Substitutions in an antibody Fv directed at a bacterial ABM domain-containing protein

The target was a bacterial ABM domain-containing protein with the sequence: MTAYNVVRFRTKPGKEKAFIEAHEKTALNAAGFRKGALIKTGEGTFCFVGEWDDMDSLAAARSSMIGLLDTFRDTLEDLGGNLGVTDPVSGTVVAEVH

The starting Fv, numbered sequentially along each of VH and VL, was: VH: QVQLVQSGAEVKKPGASVKVSCKASGYTFTNYFINWVRQAPGQGLEWMGWIFPATGSTNYAQKVQGRVTMTADTSTSTAYMDLRSLRSDDTAVYYCAREHDNLDLDDDIVWGQGTTVTVSS VL: DIVMTQTPLSLSVTPGQPASISCKSSQSLSEPGAAILVYWYLQKPGQPPQLLIYKVSNRASGVPDRFSGSGSGTDFTLKISRVEAEDVGIYYCMQDNYTPKTFGQGTKVEIK

Here is the predicted structure of the unmutated complex.
Amino acid sequence: MTAYNVVRFRTKPGKEKAFIEAHEKTALNAAGFRKGALIKTGEGTFCFVGEWDDMDSLAAARSSMIGLLDTFRDTLEDLGGNLGVTDPVSGTVVAEVH
Amino acid sequence: QVQLVQSGAEVKKPGASVKVSCKASGYTFTNYFINWVRQAPGQGLEWMGWIFPATGSTNYAQKVQGRVTMTADTSTSTAYMDLRSLRSDDTAVYYCAREHDNLDLDDDIVWGQGTTVTVSS
Amino acid sequence: DIVMTQTPLSLSVTPGQPASISCKSSQSLSEPGAAILVYWYLQKPGQPPQLLIYKVSNRASGVPDRFSGSGSGTDFTLKISRVEAEDVGIYYCMQDNYTPKTFGQGTKVEIK
Repeated sequence: MTAYNVVRFRTKPGKEKAFIEAHEKTALNAAGFRKGALIKTGEGTFCFVGEWDDMDSLAAARSSMIGLLDTFRDTLEDLGGNLGVTDPVSGTVVAEVH
Repeated sequence: QVQLVQSGAEVKKPGASVKVSCKASGYTFTNYFINWVRQAPGQGLEWMGWIFPATGSTNYAQKVQGRVTMTADTSTSTAYMDLRSLRSDDTAVYYCAREHDNLDLDDDIVWGQGTTVTVSS
Repeated sequence: DIVMTQTPLSLSVTPGQPASISCKSSQSLSEPGAAILVYWYLQKPGQPPQLLIYKVSNRASGVPDRFSGSGSGTDFTLKISRVEAEDVGIYYCMQDNYTPKTFGQGTKVEIK
């Protein structure tokens, strides 16, 4: 069953370019990863959306996803509320919209 | 104050089933993987599988595949591990442990207190 | 399955002396572009495991700086610079780079 992970970020002042470039330079070589997009949602705010074959593939990709995060972690603001620098949600597709 | 509180000790006969509960509090239950890990007397730790409560998705260790069912009730923030066709070598302390979906919180792992399951002939 | 082999399996230490525990994986956990997900736990008598080290070398919150982790590839080490009475228990390494998650056999640390 197709899975998605969605991660919200806030960049430090002046760090947007480095943050975007880190995503552009890195191939996420994880089994079952289909595609991803980094969406700008406001000044210094972004959302990553990744599509996966299933929850097993997403769960198994943790080391690769942490590896990617480590390349841009220092560009990110702490989000507060005991979140650290990322605010994720994951789930499986229950409906497709055409 | 994040807590995982497990159900009490169980004594079972071979061939029976056991269902261990793991009630979560102090966090958003659906955002975390719940792992099950067991430890036989005098032995090390053995991973049994995980459930992702938001989706009900599961992954089971090969050794227990076919005998285990992991479920979650999001309305009560409780995970369950049901182990069937019990054998004497299933005697162990069973732990639940939450693991955050958040990649930056990789150190945010919380364990339940453990549930002793004894399978005696 | 990845086999994590710990040495020694038992360690008796004079208080205040250093201790070192080795953990060797059956295959490399170092992949290009991926983090190395090796963890160290301490299990004190009658308690669940508690996290000491995550991602090879990072101390978990509240863990004293006398604990340190290192390693890459197949070879990982936990060091305790000065062993204290409260450090008694069984230490486990664990890897999460490959499913299933697998633990080492444990190293029992005692004070002599």

All structures and binding outcomes described here were predicted by computation, and none was measured.

In round 1, VH F52L was a predicted loss for binding. The phenylalanine, in CDR-H2, lay against target M55 and S90, whereas leucine reached only M55. Nearby contacts also lapsed: VH F33 left target M55, and target D56 lost both its packing with VH W50 and its hydrogen bond with VH N59. The ring probably helped to seat this whole group of residues. The starting design remained the incumbent.

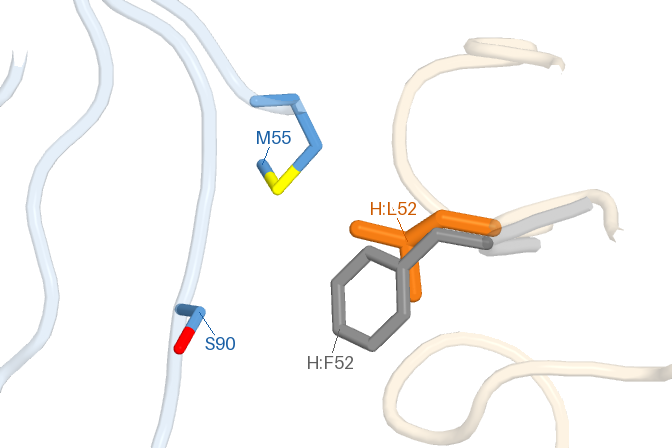
VH F52L beside target M55 and S90, with the old side chain in gray, the new one in orange and target residues in blue. Here and below, any dashes link polar atoms that lie close in one sampled model; only those that persist from model to model count as bonds in the text.

In round 2, it seemed that VH W50L left predicted affinity for the target lower. This CDR-H2 tryptophan spanned the helical target residues M55, D56 and A59, and the smaller leucine made no lasting contact. The hydrogen bond from VH N59 to target D56 and the salt bridge from VH E99 to target R62 disappeared as well. Hydrophobic character without the breadth of the indole was apparently insufficient, and tryptophan was retained.

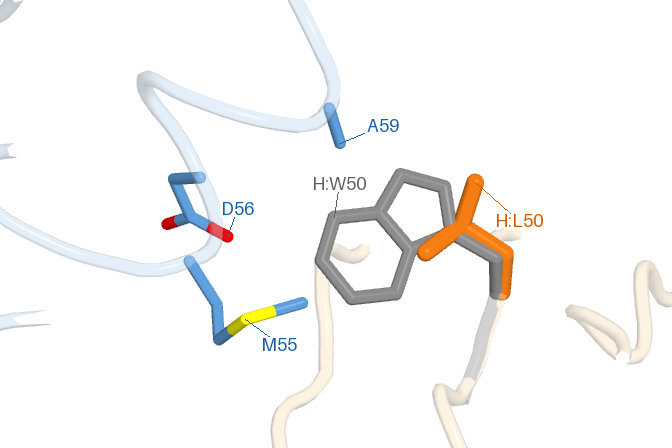
VH W50L with target M55, D56 and A59.

As for VH D101I in round 3, the binder ended up binding better in the prediction. The CDR-H3 aspartate had formed a hydrogen bond with target S90. Isoleucine gave this up and instead packed against P88 and V89 in the same target strand. A branched hydrocarbon plausibly suited these nonpolar neighbours better than a carboxylate, which is costly to remove from water. The variant became the incumbent.

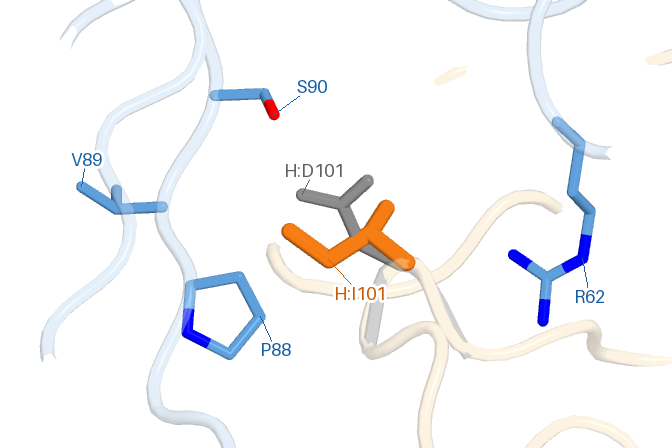
VH D101I with target R62, P88, V89 and S90.

In round 4, the binder was altered by VH D106L, and its modelled grip on the target tightened. This CDR-H3 aspartate had formed a salt bridge with target R62 in the starting design, but in the incumbent it only grazed R62 and I66. Leucine settled against target I66, so the gain probably came from exchanging an underused charge for hydrophobic contact. The substitution was carried forward with VH D101I.

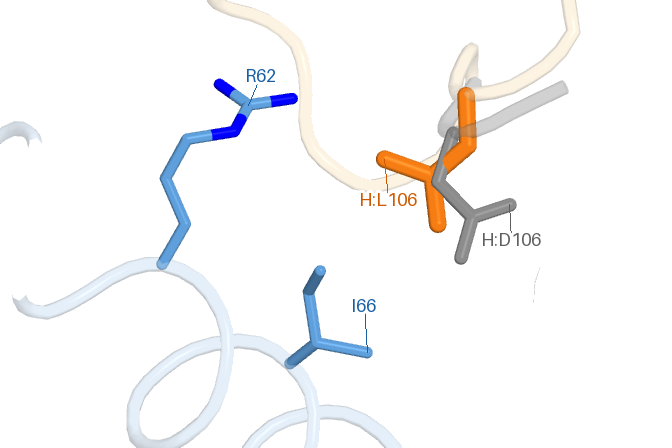
VH D106L with target R62 and I66.

Judged by the prediction, VH T58H in round 5 was of little consequence for binding. Threonine and histidine at this CDR-H2 position both made only glancing contact with target D56, which suggested a site on the margin of the interface. The incumbent was unchanged.

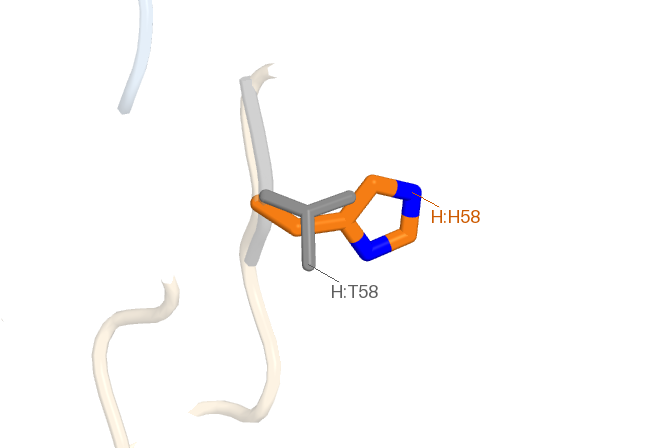
VH T58H, with no target residue near enough to be drawn.

In round 6, VH N102M appeared to leave computed affinity lower. The CDR-H3 asparagine had formed hydrogen bonds to the backbone of target L83 and T86 and to the T86 side chain, while packing against T86 and P88. Methionine lost these bonds and lay against target L58, M65 and P88.

The surrounding interface also shifted. VH H100 gained contact with target P88, and VL D96 formed a salt bridge with target R62, although the like charge of VL K101 also came near that arginine. VH W50 lost target M55 and D56, and VH I101 lost target V89. The new contacts evidently did not compensate for those given up, and asparagine was kept.

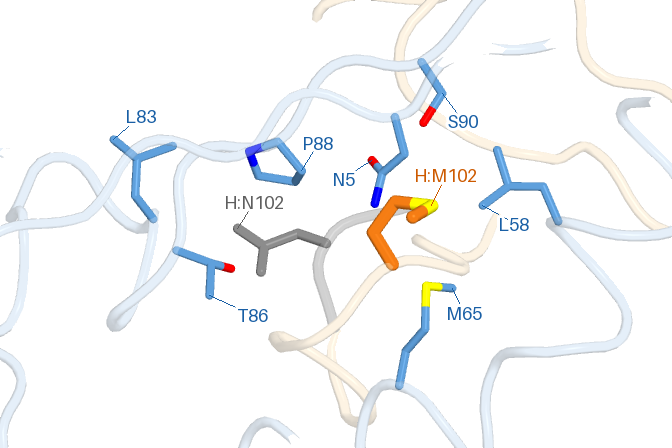
VH N102M with target residues including L58, M65, L83, T86 and P88.

As for VH T55V/E99R/L103A/L105K in round 7, the binder ended up with far worse predicted binding. In the incumbent, VH T55 of CDR-H2 rested on target G91 and T92. In CDR-H3, VH E99 paired with target R62, VH L103 packed against target R62, M65 and I66, and VH L105 touched target L83. The variant could not be placed reliably on the target, so its contacts were unknown. Charge repulsion at R62 and the removal of two leucines were plausible causes, but no single substitution could be blamed. None was kept.

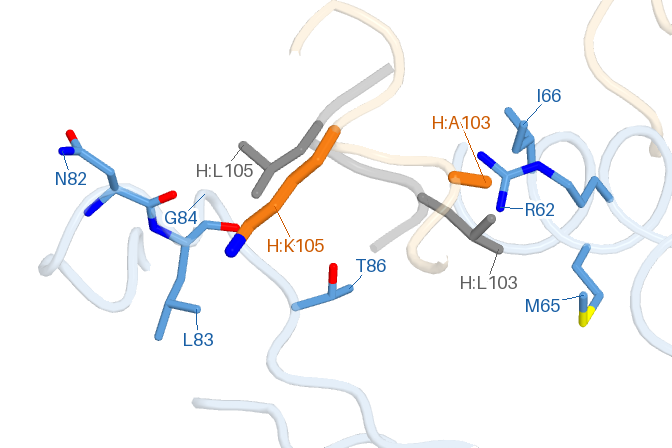
VH L103A/L105K, superimposed on the incumbent's pose, with target residues including R62, M65, I66 and L83.

Round 8 altered the binder by VH F33T, which loosened its predicted hold on the target. The CDR-H1 phenylalanine had covered target M55 and A59, while threonine maintained no contact, presumably because it was too short. VH W50 also lost target D56, and the backbone hydrogen bond from VH H100 to target R62 was broken. The incumbent stood.

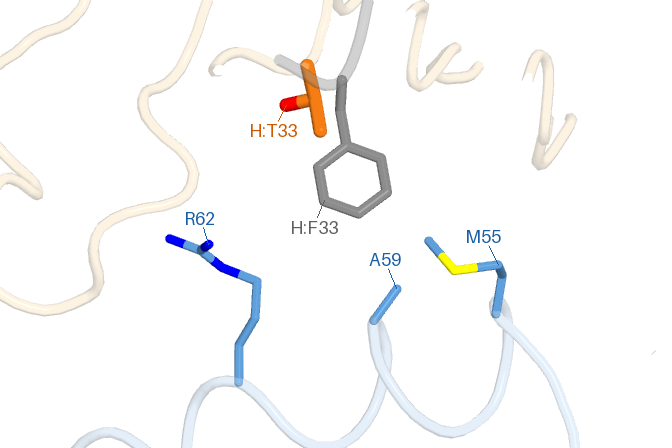
VH F33T with target M55, A59 and R62.

In round 9, VH F52W was, as modelled, a loss for binding. Tryptophan preserved the packing against target M55 and S90, and VH I101 gained a backbone hydrogen bond to target R62. However, VH W50 lost target M55 and D56, and VH I101 lost target V89. Together with round 1, this suggested a site matched to phenylalanine, where leucine covered too little and tryptophan displaced its neighbours. Phenylalanine was retained.

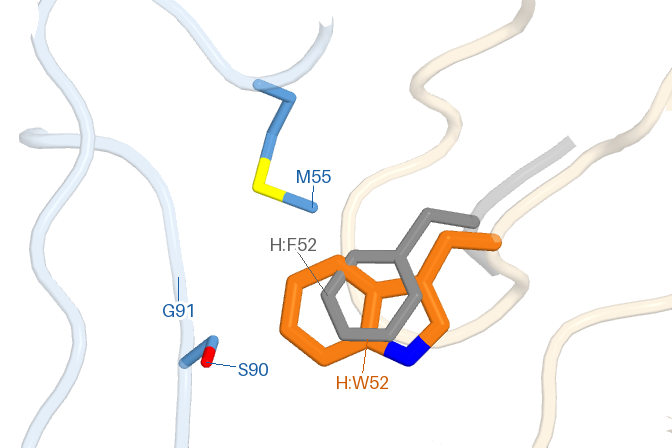
VH F52W with target M55, S90 and G91.

In round 10, it seemed that VL L37F left predicted affinity far lower. The CDR-L1 leucine sat against the helical target residues S63 and I66. Phenylalanine kept both contacts and added target R62, while VH W50 lost target M55 and D56. The rigid ring may have shifted the Fv on the helix, but the contacts alone did not explain so large a loss. The substitution was dropped.

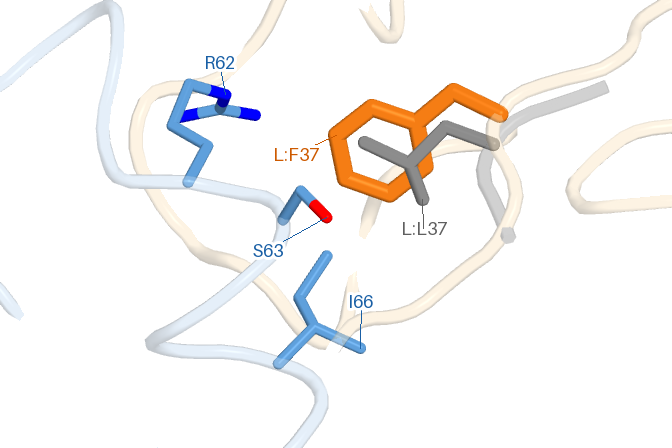
VL L37F with target R62, S63 and I66.

As for VH E99W in round 11, the binder was predicted to bind about as well as before. The glutamate had packed against target R62 and formed a salt bridge with it, whereas tryptophan had no persistent target contact. The ion pair therefore seemed to contribute little on balance, perhaps because its attraction was offset by the cost of desolvation. The incumbent kept glutamate.

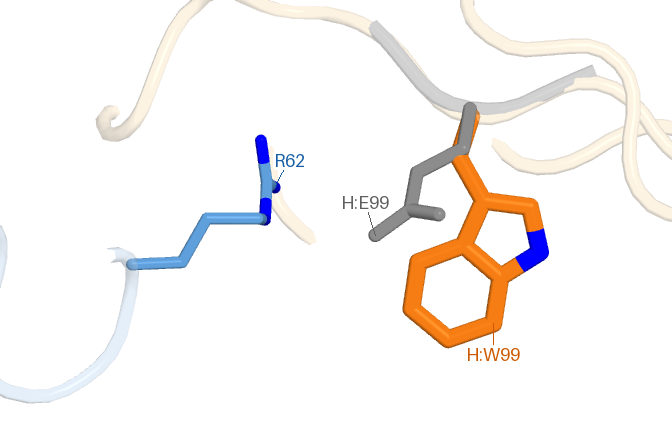
VH E99W with target R62.

In round 12, the binder was altered by VH N102I, and its computed grip weakened. Isoleucine touched only target M65 and could not reproduce the hydrogen bonds to target L83 and T86. VH I101 moved from target P88 and V89 to L58, and VH L103 lost target R62. As in round 6, VL D96 paired with that arginine and VL K101 came close to it. Two hydrophobic replacements had now fared worse, implying that the amide anchored CDR-H3 to the target loop. Asparagine again stayed.

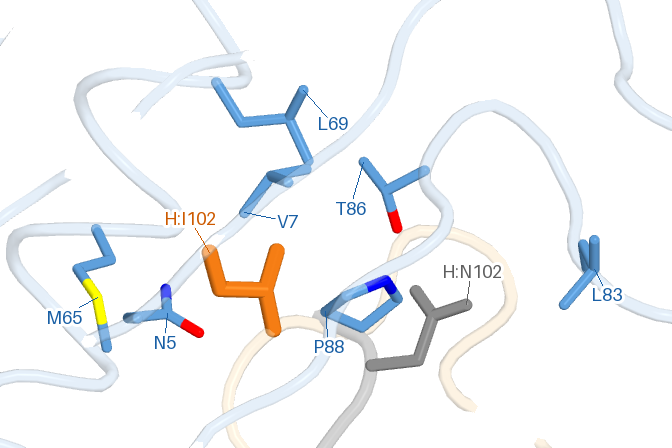
VH N102I with target residues including M65, L83, T86 and P88.

On the prediction, VH E99D in round 13 was neutral for binding. The shorter aspartate preserved the salt bridge with target R62 but no longer packed against it. This agreed with round 11 in suggesting that little depended on the glutamate's contacts, and the incumbent was not replaced.

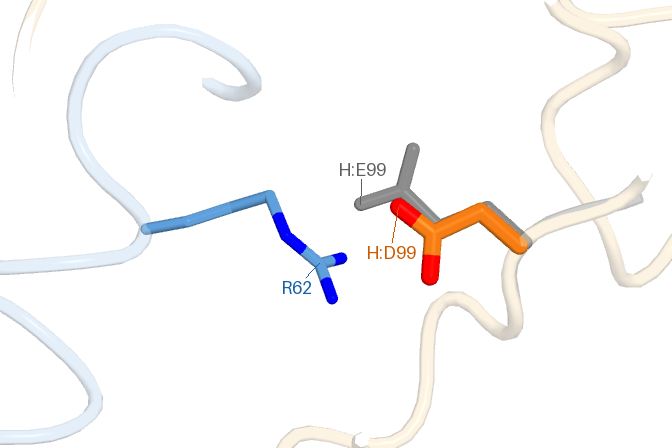
VH E99D with target R62.

In round 14, VH D104L appeared to leave expected affinity far lower. This CDR-H3 aspartate had formed a salt bridge with target R73 and a hydrogen bond to the backbone of target V85, against which it also packed. Leucine touched target L69, V85 and T86 but made neither polar interaction, and VH L105 lost target L83. The carboxylate probably tied a target helix and loop to the binder in a way that packing could not, unlike the aspartates replaced at VH 101 and 106. It was retained.

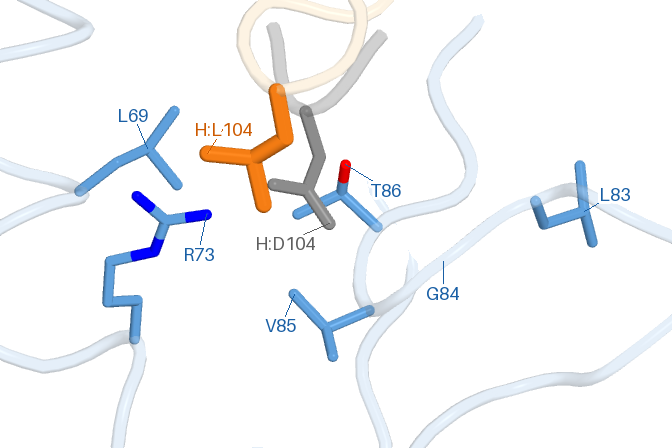
VH D104L with target residues including L69, R73, V85 and T86.

As for round 15, which combined VH S57I/D104L with VL A34S/L37S, the binder ended up binding far worse in the prediction. In the incumbent, VH S57 touched target M55, VH D104 engaged target R73 and V85, VL A34 lay on target S63, and VL L37 lay on target S63 and I66. No dependable binding arrangement emerged for the variant. VH D104L had caused a large loss alone and may have been sufficient here, while the effects of the other three could not be separated. The set was discarded.

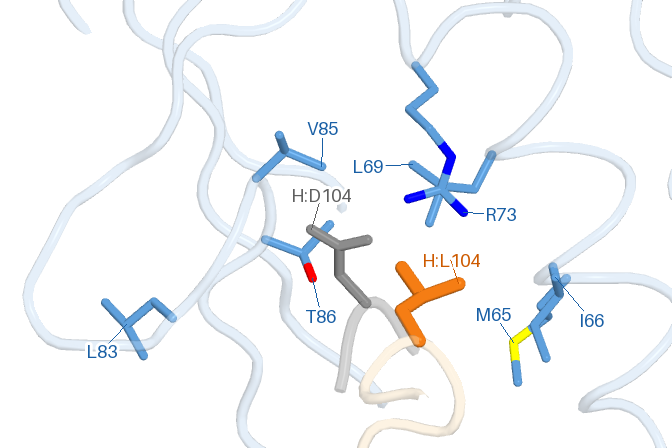
VH D104L, superimposed on the incumbent's pose, with target residues including L69, R73, V85 and T86.

In round 16, the binder was altered by VH F33Y/S57D/H100S and VL I36T. Its predicted grip on the target was thereby tightened. VH Y33 still covered target M55 and A59, consistent with the value of an aromatic ring there, and VH D57 still touched target M55. VH S100 kept the hydrogen bond to target R62, which used the binder's backbone. Neither residue at VL 36 in CDR-L1 made sustained target contact. These unchanged contacts did not explain the gain, and no one substitution could be credited. All four entered the incumbent.

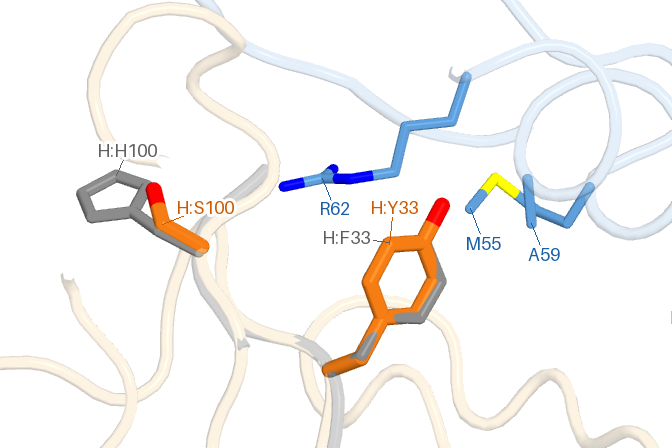
VH F33Y/H100S with target M55, A59 and R62.

In round 17, VH N59R was, by the computation, neither a gain nor a loss for binding. In place of the CDR-H2 asparagine's hydrogen bond to target D56, arginine packed against that residue and formed a salt bridge with it. Meanwhile, VH N102 lost its packing against target T86. The changes may have cancelled, or the ion pair may have been worth no more than the hydrogen bond. The substitution was not adopted.

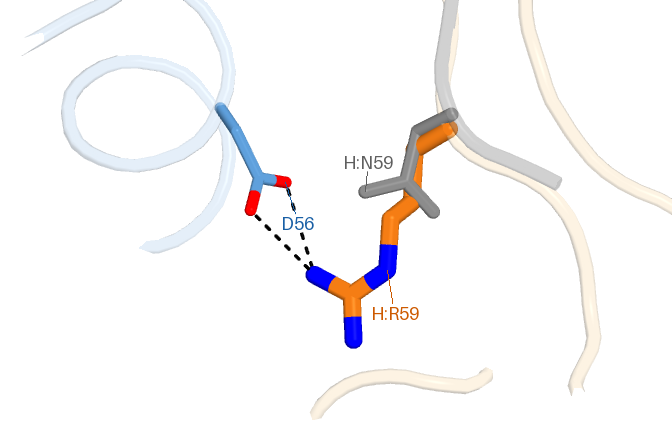
VH N59R with target D56.

The best design overall was the incumbent from round 16, which carried VH F33Y/S57D/H100S/D101I/D106L and VL I36T. It was predicted to bind far better than the starting design, and its interface was modelled with confidence. Its sequence was: VH: QVQLVQSGAEVKKPGASVKVSCKASGYTFTNYYINWVRQAPGQGLEWMGWIFPATGDTNYAQKVQGRVTMTADTSTSTAYMDLRSLRSDDTAVYYCARESINLDLLDDIVWGQGTTVTVSS VL: DIVMTQTPLSLSVTPGQPASISCKSSQSLSEPGAATLVYWYLQKPGQPPQLLIYKVSNRASGVPDRFSGSGSGTDFTLKISRVEAEDVGIYYCMQDNYTPKTFGQGTKVEIK

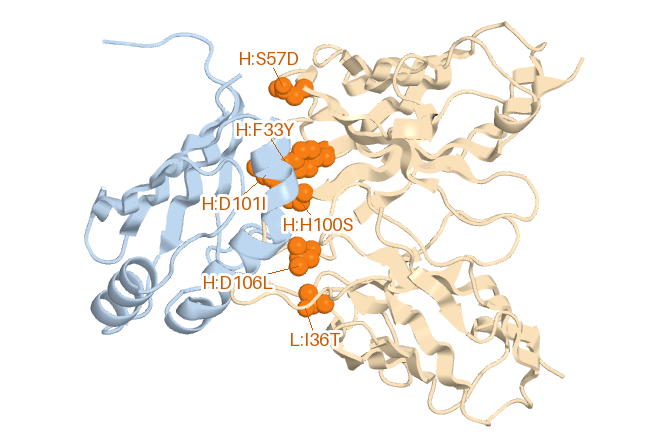
The whole final complex, with the target in pale blue, the binder in pale orange and the side chains that differ from the start as orange spheres.

Taken together, the predictions favored an aromatic cluster around target M55 and A59, made of phenylalanine or tyrosine at VH 33, tryptophan at VH 50 and phenylalanine at VH 52. In CDR-H3 they favored two polar anchors: asparagine at VH 102 for the target loop at L83 and T86, and aspartate at VH 104 for target R73 and the V85 backbone. Around these they favored aliphatic side chains, with isoleucine at VH 101 on the target strand from P88 to S90 and leucines at VH 106 and VL 37 against target I66. The leucines at VH 103 and 105 also packed against the target, although neither was tested alone.

The predictions disfavored hydrophobic replacement of either polar anchor, smaller side chains in the aromatic cluster, and added bulk at VH 52 or, especially, VL 37. They were largely indifferent to the single substitutions tried at VH 58, 59 and 99, even where a salt bridge was made or broken. Against this target, they thus favored keeping the polar side chains that bonded to the loop backbone and placing closely fitting nonpolar ones on the neighbouring helix and strand.